A proline in a loop of the ribonuclease P protein component from Actinomycetes lay at the heart of this site, ringed by side chains of the starting nanobody. Every structure and every effect on binding described here came from computational prediction, and none was measured.

Target sequence: MLPTENRLRRREDFATAVRRGRRAGRPLLVVHLRSGDTDPHVTGETVPPPRAGFVVSKAVGGAVVRTAVKRRLRHLVRDRLAQLPPGSLVVVRALPGAGDADHAQLARDLDAALQRLLGGGAR

Starting nanobody: QLQLVESGGGLVQAGGSLRLSCTASGSAWRMGWFRQGPGKEREFVAVIIVDSGATYYVDSVKGRFTISRDNAKNTLYLQMNSLKSEDTAVYYCAAEPEYAPPDSEYWGKGTRVTVSS

Here is the predicted structure of the unmutated complex.
Amino acid sequence: MLPTENRLRRREDFATAVRRGRRAGRPLLVVHLRSGDTDPHVTGETVPPPRAGFVVSKAVGGAVVRTAVKRRLRHLVRDRLAQLPPGSLVVVRALPGAGDADHAQLARDLDAALQRLLGGGAR
Amino acid sequence: QLQLVESGGGLVQAGGSLRLSCTASGSAWRMGWFRQGPGKEREFVAVIIVDSGATYYVDSVKGRFTISRDNAKNTLYLQMNSLKSEDTAVYYCAAEPEYAPPDSEYWGKGTRVTVSS
Repeated sequence: MLPTENRLRRREDFATAVRRGRRAGRPLLVVHLRSGDTDPHVTGETVPPPRAGFVVSKAVGGAVVRTAVKRRLRHLVRDRLAQLPPGSLVVVRALPGAGDADHAQLARDLDAALQRLLGGGAR
Repeated sequence: QLQLVESGGGLVQAGGSLRLSCTASGSAWRMGWFRQGPGKEREFVAVIIVDSGATYYVDSVKGRFTISRDNAKNTLYLQMNSLKSEDTAVYYCAAEPEYAPPDSEYWGKGTRVTVSS
């Protein structure tokens, strides 16, 4: 399970990540990343931890399949929280095909997307 | 908005080959193939990312099917080799448009592939 403080819940925050964030598309998923403002963490003030949200379209499959895909993506992102900038909003959108993919392929797509968003292209 | 037209389906004997084509009327960043067998739900077959060429295939077709794209013709292909009776289905081309709302995906009308023993 993703820790409560790392869960993106508000509709407005989902929209912010998608509309104002950067996007990296992979065969099985899309990652939207809204980096926190350039304001550095200041003494006596805490920057919130990164928050992640998940979208699984109906085209991925039935409700059981979509629930399983969402659970897998939460697990994968949980293990990668340290890579995410403080204050950031991340939305992972599962695409058709994700319901048939094994864990390794979803992880590969997630890592490739994060590398693009956090690495050389992010600057 | 985005129109997808498949062709290339037909009747083929097991072990044979077919190449499906799908011509798109506009820009997509992700294109793929799905299929629906008799009495079954539509299932994923293969996908390609238009810019990078990155692909993914369902396990049952790996090594037998190849997805590719001709950018000059705006055409998606599925080369199907070593066909099996289990591959009998209506095959649908699908595309994620470059600038559509989330969960927007366009589908063709499908092309029928029948693999006989």

Numbering runs sequentially along each chain, with no antibody scheme. Target residues, such as that proline, P27, are always labelled as the target's, and all others are the binder's. Each design was made from the best one so far, called the template, and compared with it.

## Design 1: R30G+Y56A

R30 hydrogen-bonded to the backbone of target P27 and P96 and leaned on target L95, while Y56 lay against target L28, A101 and Q105. The predicted effect of trimming both was unfavorable. The variant had no reliable placement, probably because so much contact surface was gone, though neither swap could be blamed alone.

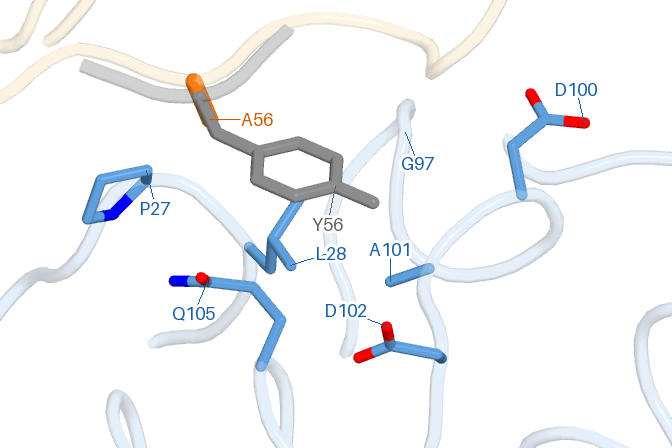
Y56A laid onto the template's pose, with the old side chain gray, the new one orange, and target residues including L28, A101 and Q105 blue. Only one of the repeated predictions is pictured each time, with dashes for its possible hydrogen bonds; the text goes by what most predictions agree on, which may be fewer bonds.

## Design 2: Y56D

This swap put aspartate in place of the ring that rested on target L28, A101 and Q105. The variant lost predicted affinity and could not be docked with confidence. A short, charged side chain probably made a poor cover for the leucine and alanine.

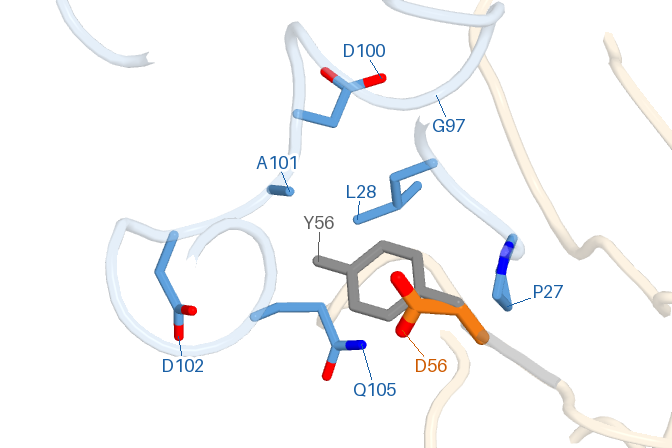
Y56D laid onto the template's pose, near target L28, D100, A101 and Q105.

## Design 3: W29F+S52T

W29 sat against target strand residues G25 and V30, whereas S52 had no lasting contact. Computed affinity went down with the pair. No dependable pose emerged, and although the smaller ring at 29 was the likelier cause, this design did not separate the swaps.

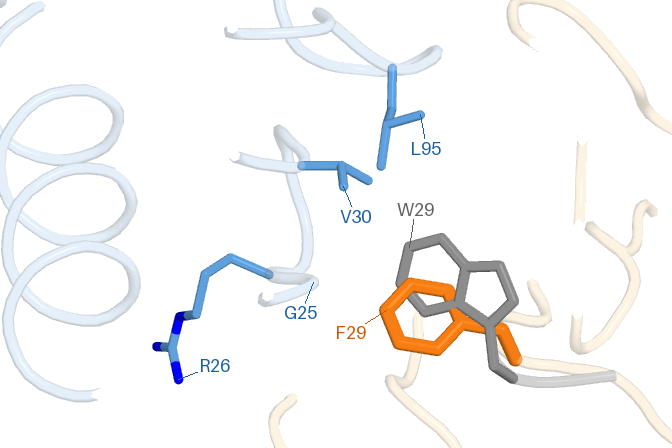
W29F overlaid on the template's pose, with target G25, R26, V30 and L95.

## Design 4: R30M+E98P

R30 held the backbone of target P27 and P96, and E98 made a salt bridge and a backbone hydrogen bond with target R23. With both swaps introduced, the modelled complex was about as tight as before, and the template was kept.

The binder sat differently, however, with M30 grazing target S57 and the backbone of P98 hydrogen-bonding to target R93. Because the pose had changed, the tie did not show that R30 was dispensable in the original arrangement.

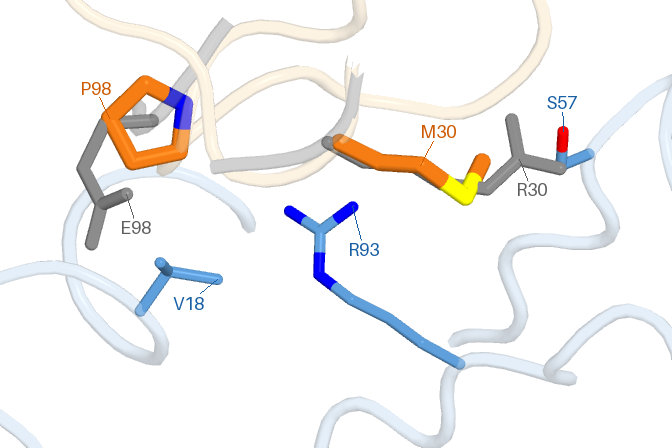
R30M+E98P with the old binder laid onto the new pose, near target V18, S57 and R93.

## Design 5: W29F

Here the tryptophan on target G25 and V30 became phenylalanine with no accompanying swap. The variant was expected to lose affinity, and its placement was uncertain. W29F was thus enough for a loss without S52T, perhaps because a single ring could not span the surface that the indole covered.

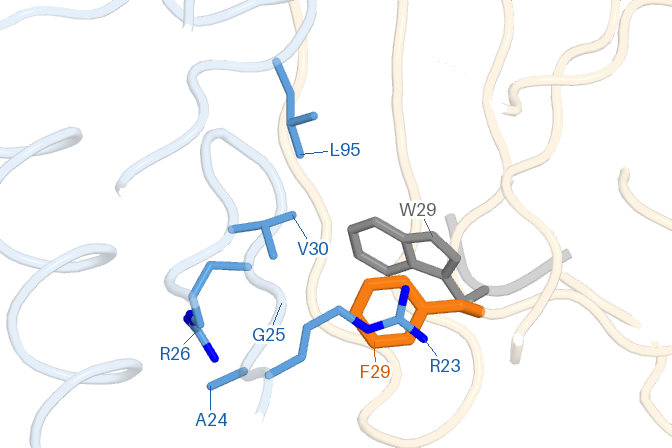
W29F beside target R23, G25, V30 and L95.

## Design 6: R30Y

Tyrosine replaced the arginine that touched target L95 and bonded to the backbone of target P27 and P96. The swap was predicted to destabilize the complex, and it left no trustworthy pose. Arginine can donate hydrogen bonds to several backbone carbonyls at once, which a rigid phenol probably could not imitate.

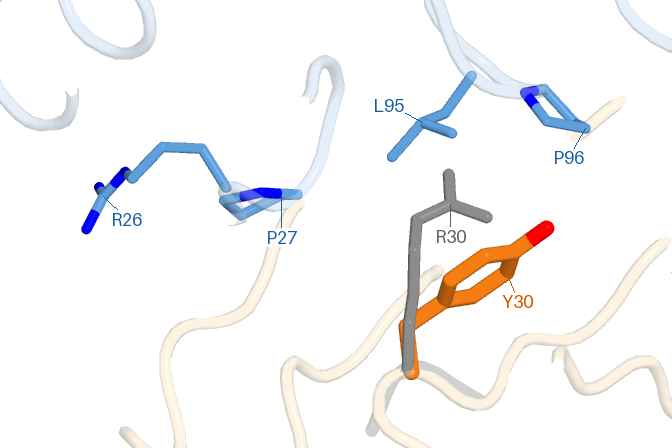
R30Y set onto the template's pose, with target P27, L95 and P96.

## Design 7: W29E

The indole lying on target G25 and V30 was exchanged for glutamate. The computed effect on binding was unfavorable, with no clear placement for the variant. Glycine leaves a strand's backbone open to a flat ring, and a carboxylate there would probably have shed water for little return.

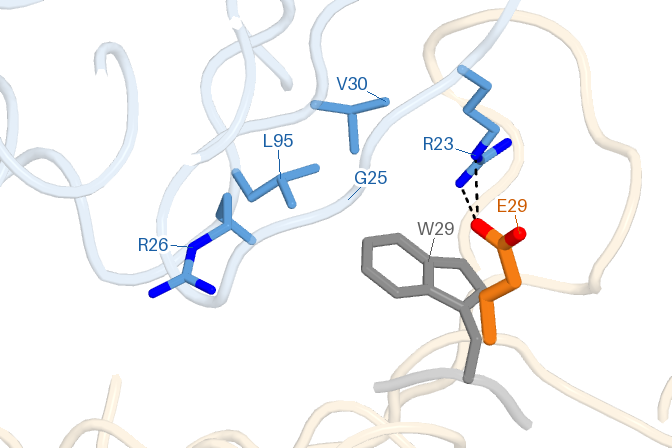
W29E among target R23, G25, V30 and L95.

## Design 8: Y56F

This swap removed only the hydroxyl from the tyrosine on target L28, A101 and Q105. The variant gained a great deal of predicted affinity and became the template.

F56 kept those contacts and added target G97, while nearby V58 came to rest on target D100. The hydroxyl had shown no hydrogen bond to the target, so it may have been costly to bury or may have kept the ring from settling closer.

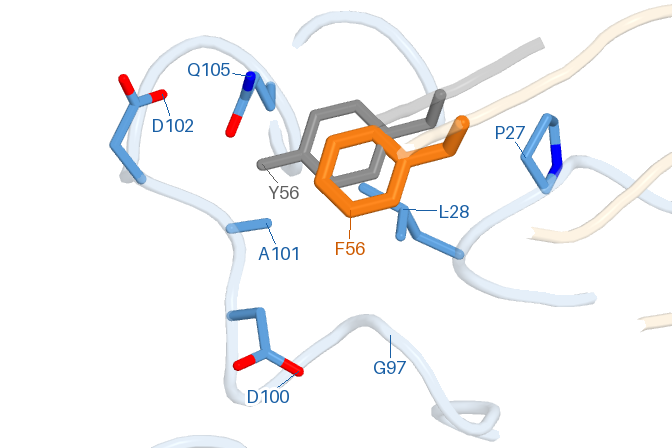
Y56F with target L28, G97, D100, A101 and Q105.

## Design 9: W29Q+P102Y

In the new template W29 reached target L95 as well as G25 and V30, and P102 met target helix residue V18. Predicted affinity fell sharply with these swaps, and no pose was convincing. Losing the indole fitted the earlier results at 29, though a bulky tyrosine at 102 may have contributed.

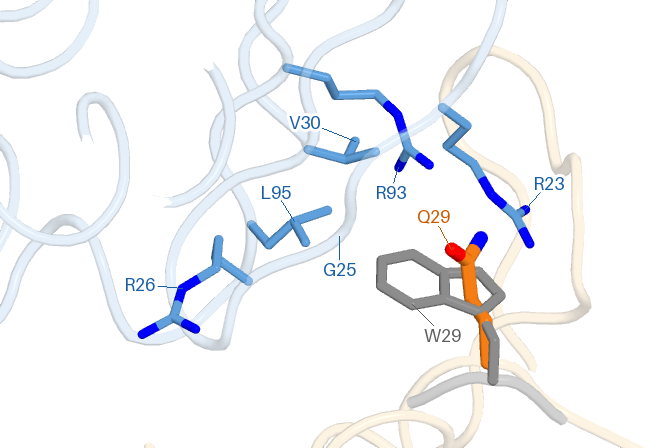
W29Q laid onto the template's pose, near target G25, V30 and L95.

## Design 10: F56V

F56 spanned target L28, G97, A101 and Q105. When valine was introduced, the modelled complex was weaker.

V56 touched only target P27 and L28, and V58 lost its contact with target D100. Nonpolar character alone seemed insufficient, since valine lacked the ring's reach toward target A101 and Q105.

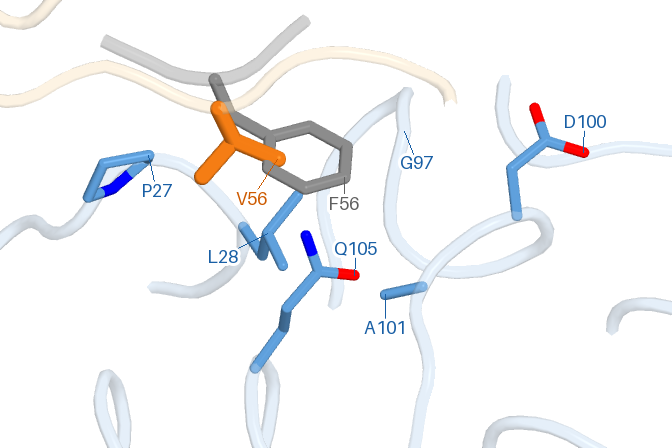
F56V beside target P27, L28, G97, A101 and Q105.

## Design 11: W29Y+A54S

W29 covered target G25, V30 and L95, and the methyl group of A54 rested on target P27. The variant was expected to lose much of its affinity, and its position was unresolved. Both swaps brought hydroxyls to largely nonpolar contacts and one also shrank a ring, so either could have been responsible.

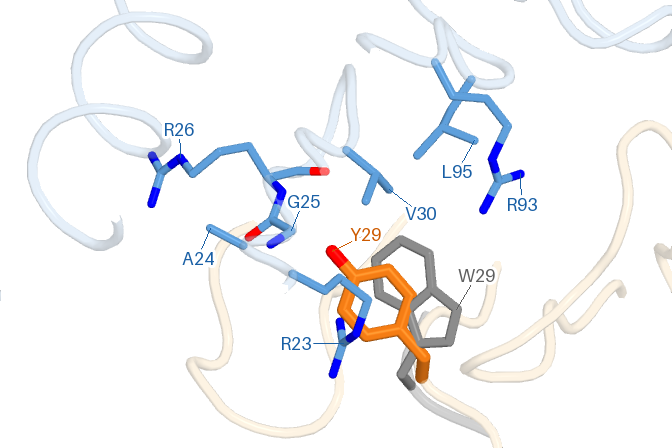
W29Y with target R23, G25, V30 and L95.

## Design 12: R30Y+D103G

R30 bridged the backbone of target P27 and P96, while D103 touched and hydrogen-bonded to target S57. Together the swaps greatly destabilized the predicted complex, leaving no reliable contacts to inspect. R30Y had already been harmful alone, so the importance of D103 remained unknown.

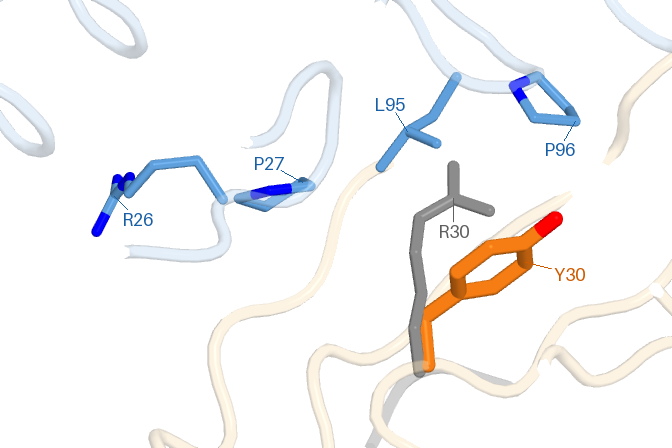
R30Y overlaid on the template's pose, near target R26, P27, L95 and P96.

## Design 13: E96Q

The binder's E96 formed a salt bridge with target R93, and glutamine kept its size while removing its charge. The predicted effect on binding was favorable, and the swap joined Y56F in the template.

Q96 gave up the salt bridge and only brushed target L95 and P96, so the contacts did not explain the gain. One possibility was that partly burying the carboxylate had cost more than the ion pair repaid.

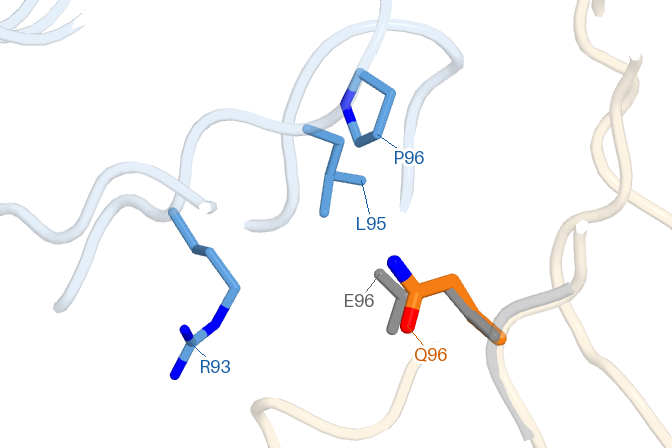
E96Q near target R93, L95 and P96.

## Design 14: W29F

Phenylalanine was tried in the updated template, where W29 lay across target G25, V30 and L95. The variant lost predicted affinity heavily and had no credible pose. The changes at 56 and 96 had apparently not relieved the need for the larger ring.

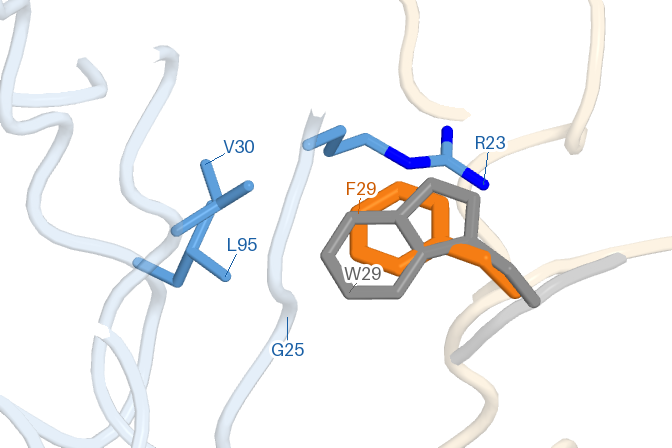
W29F set onto the template's pose, with target R23, G25, V30 and L95.

## Design 15: V47I+E98D

V47 pressed against target P27, while E98 by now only skimmed target R23. Computed affinity dropped steeply, and the binder could not be placed with confidence. Isoleucine's extra carbon may have crowded the proline, or the shorter aspartate may have disturbed the binder's own loop, but neither swap was tested alone.

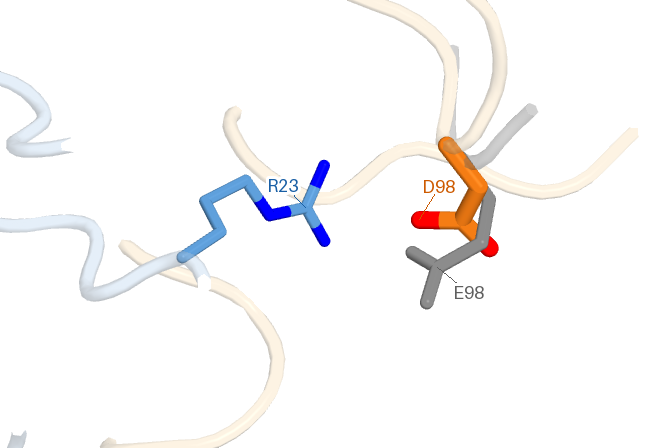
E98D laid onto the template's pose, beside target R23.

## Design 16: I49M+S52G

I49 contacted target R26 and P27, and S52 had no consistent partner. With both swaps introduced, the modelled complex was tighter, and this design became the template.

M49 kept both contacts and extended to target G25, while G52 still made no stable contact. The longer, unbranched methionine plausibly followed the strand better, but glycine might also have eased the binder's loop, so the credit belonged to the pair.

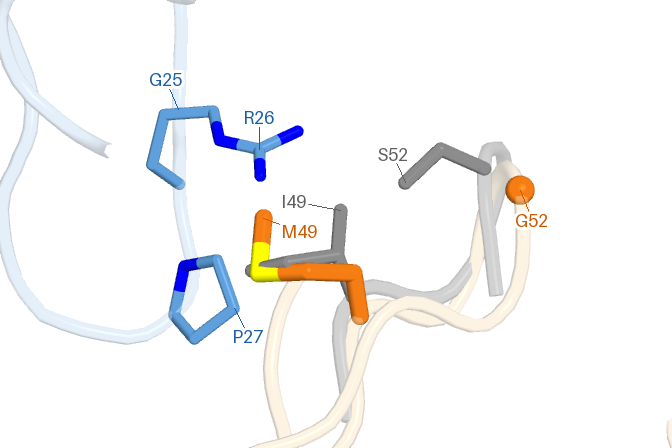
I49M+S52G with target G25, R26 and P27.

## Design 17: R30K+F56Y

R30 still bonded to the backbone of target P27 and P96, and F56 touched target L28, G97, D100, A101 and Q105. The variant was expected to bind far more weakly, and it gave no settled pose. Restoring the hydroxyl undid a large earlier gain and could have explained the loss. Lysine might also have failed to bridge the two loops, but its effect was not isolated.

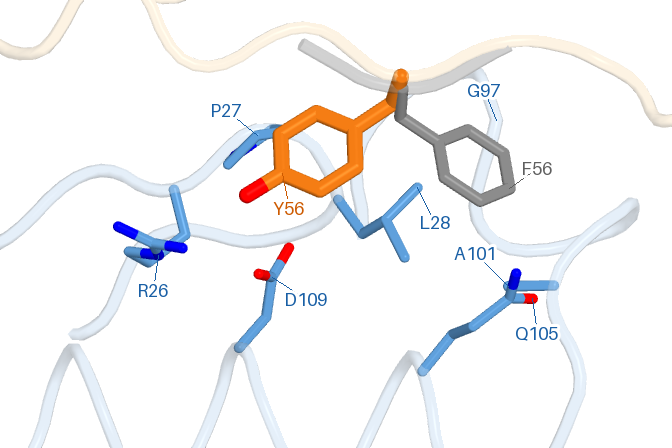
F56Y overlaid on the template's pose, near target L28, G97, A101 and Q105.

## Design 18: R30L+P102T

Leucine replaced the arginine holding target P27 and P96, and threonine replaced the proline against target V18 and H32. The pair strongly destabilized the predicted complex, whose geometry became uncertain. Leucine's side chain cannot donate hydrogen bonds and threonine may have loosened the binder's loop, so both were plausible causes.

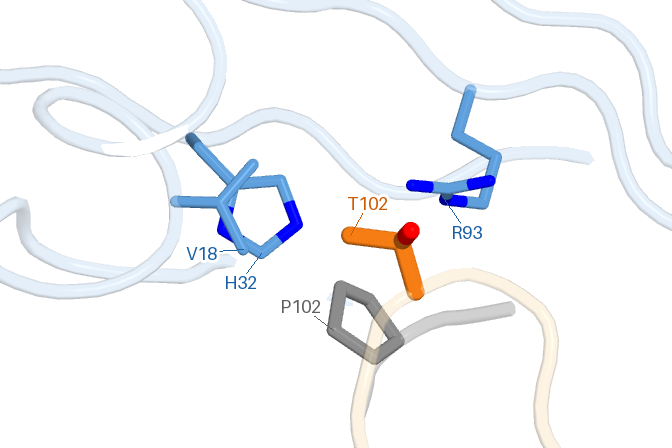
P102T set onto the template's pose, with target V18, H32 and R93.

## The best design

Design 16, carrying I49M+S52G+Y56F+E96Q, ranked highest. Its predicted binding was far better than that of the start, and its interface was modelled with confidence.

Final sequence: QLQLVESGGGLVQAGGSLRLSCTASGSAWRMGWFRQGPGKEREFVAVIMVDGGATFYVDSVKGRFTISRDNAKNTLYLQMNSLKSEDTAVYYCAAQPEYAPPDSEYWGKGTRVTVSS

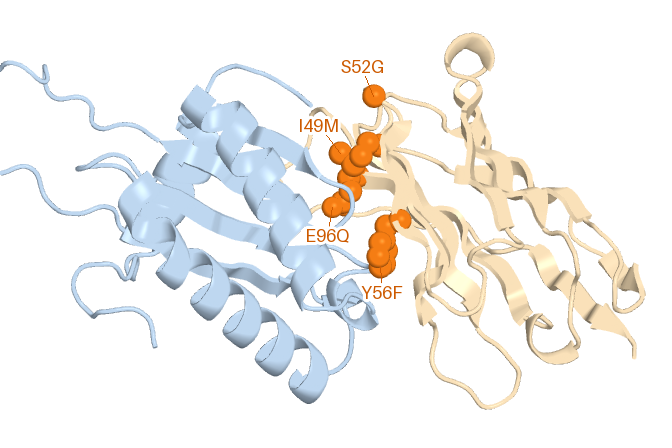
The whole final complex, with the target pale blue, the binder pale orange, and the side chains changed by I49M+S52G+Y56F+E96Q as orange spheres.

## What the target wanted

The predictions favored a mostly nonpolar surface fitted around two target prolines. V47, M49 and A54 surrounded target P27, F34 and F44 met target P96, and R30 hydrogen-bonded to the backbone of both. Arginine was the preferred residue at 30, since every design lacking it either fell behind or tied in a different pose.

Two aromatic positions had distinct preferences. Position 29 favored tryptophan, which finally rested on target R23 and L95, over smaller rings or polar side chains. Position 56 favored phenylalanine, reaching from target L28 to Q105, with V58 alongside on target D100. Tyrosine, valine and aspartate were all poorer choices at 56.

Elsewhere the predictions favored neutral glutamine at 96, even at the price of a salt bridge, and methionine at 49 together with glycine at 52. V47, A54, P102 and D103 were changed only in losing pairs, so keeping them was the cautious choice. The clearest things to avoid for predicted binding were shrinking W29, giving up the backbone hydrogen bonds of R30, and putting a polar group or a short side chain at 56.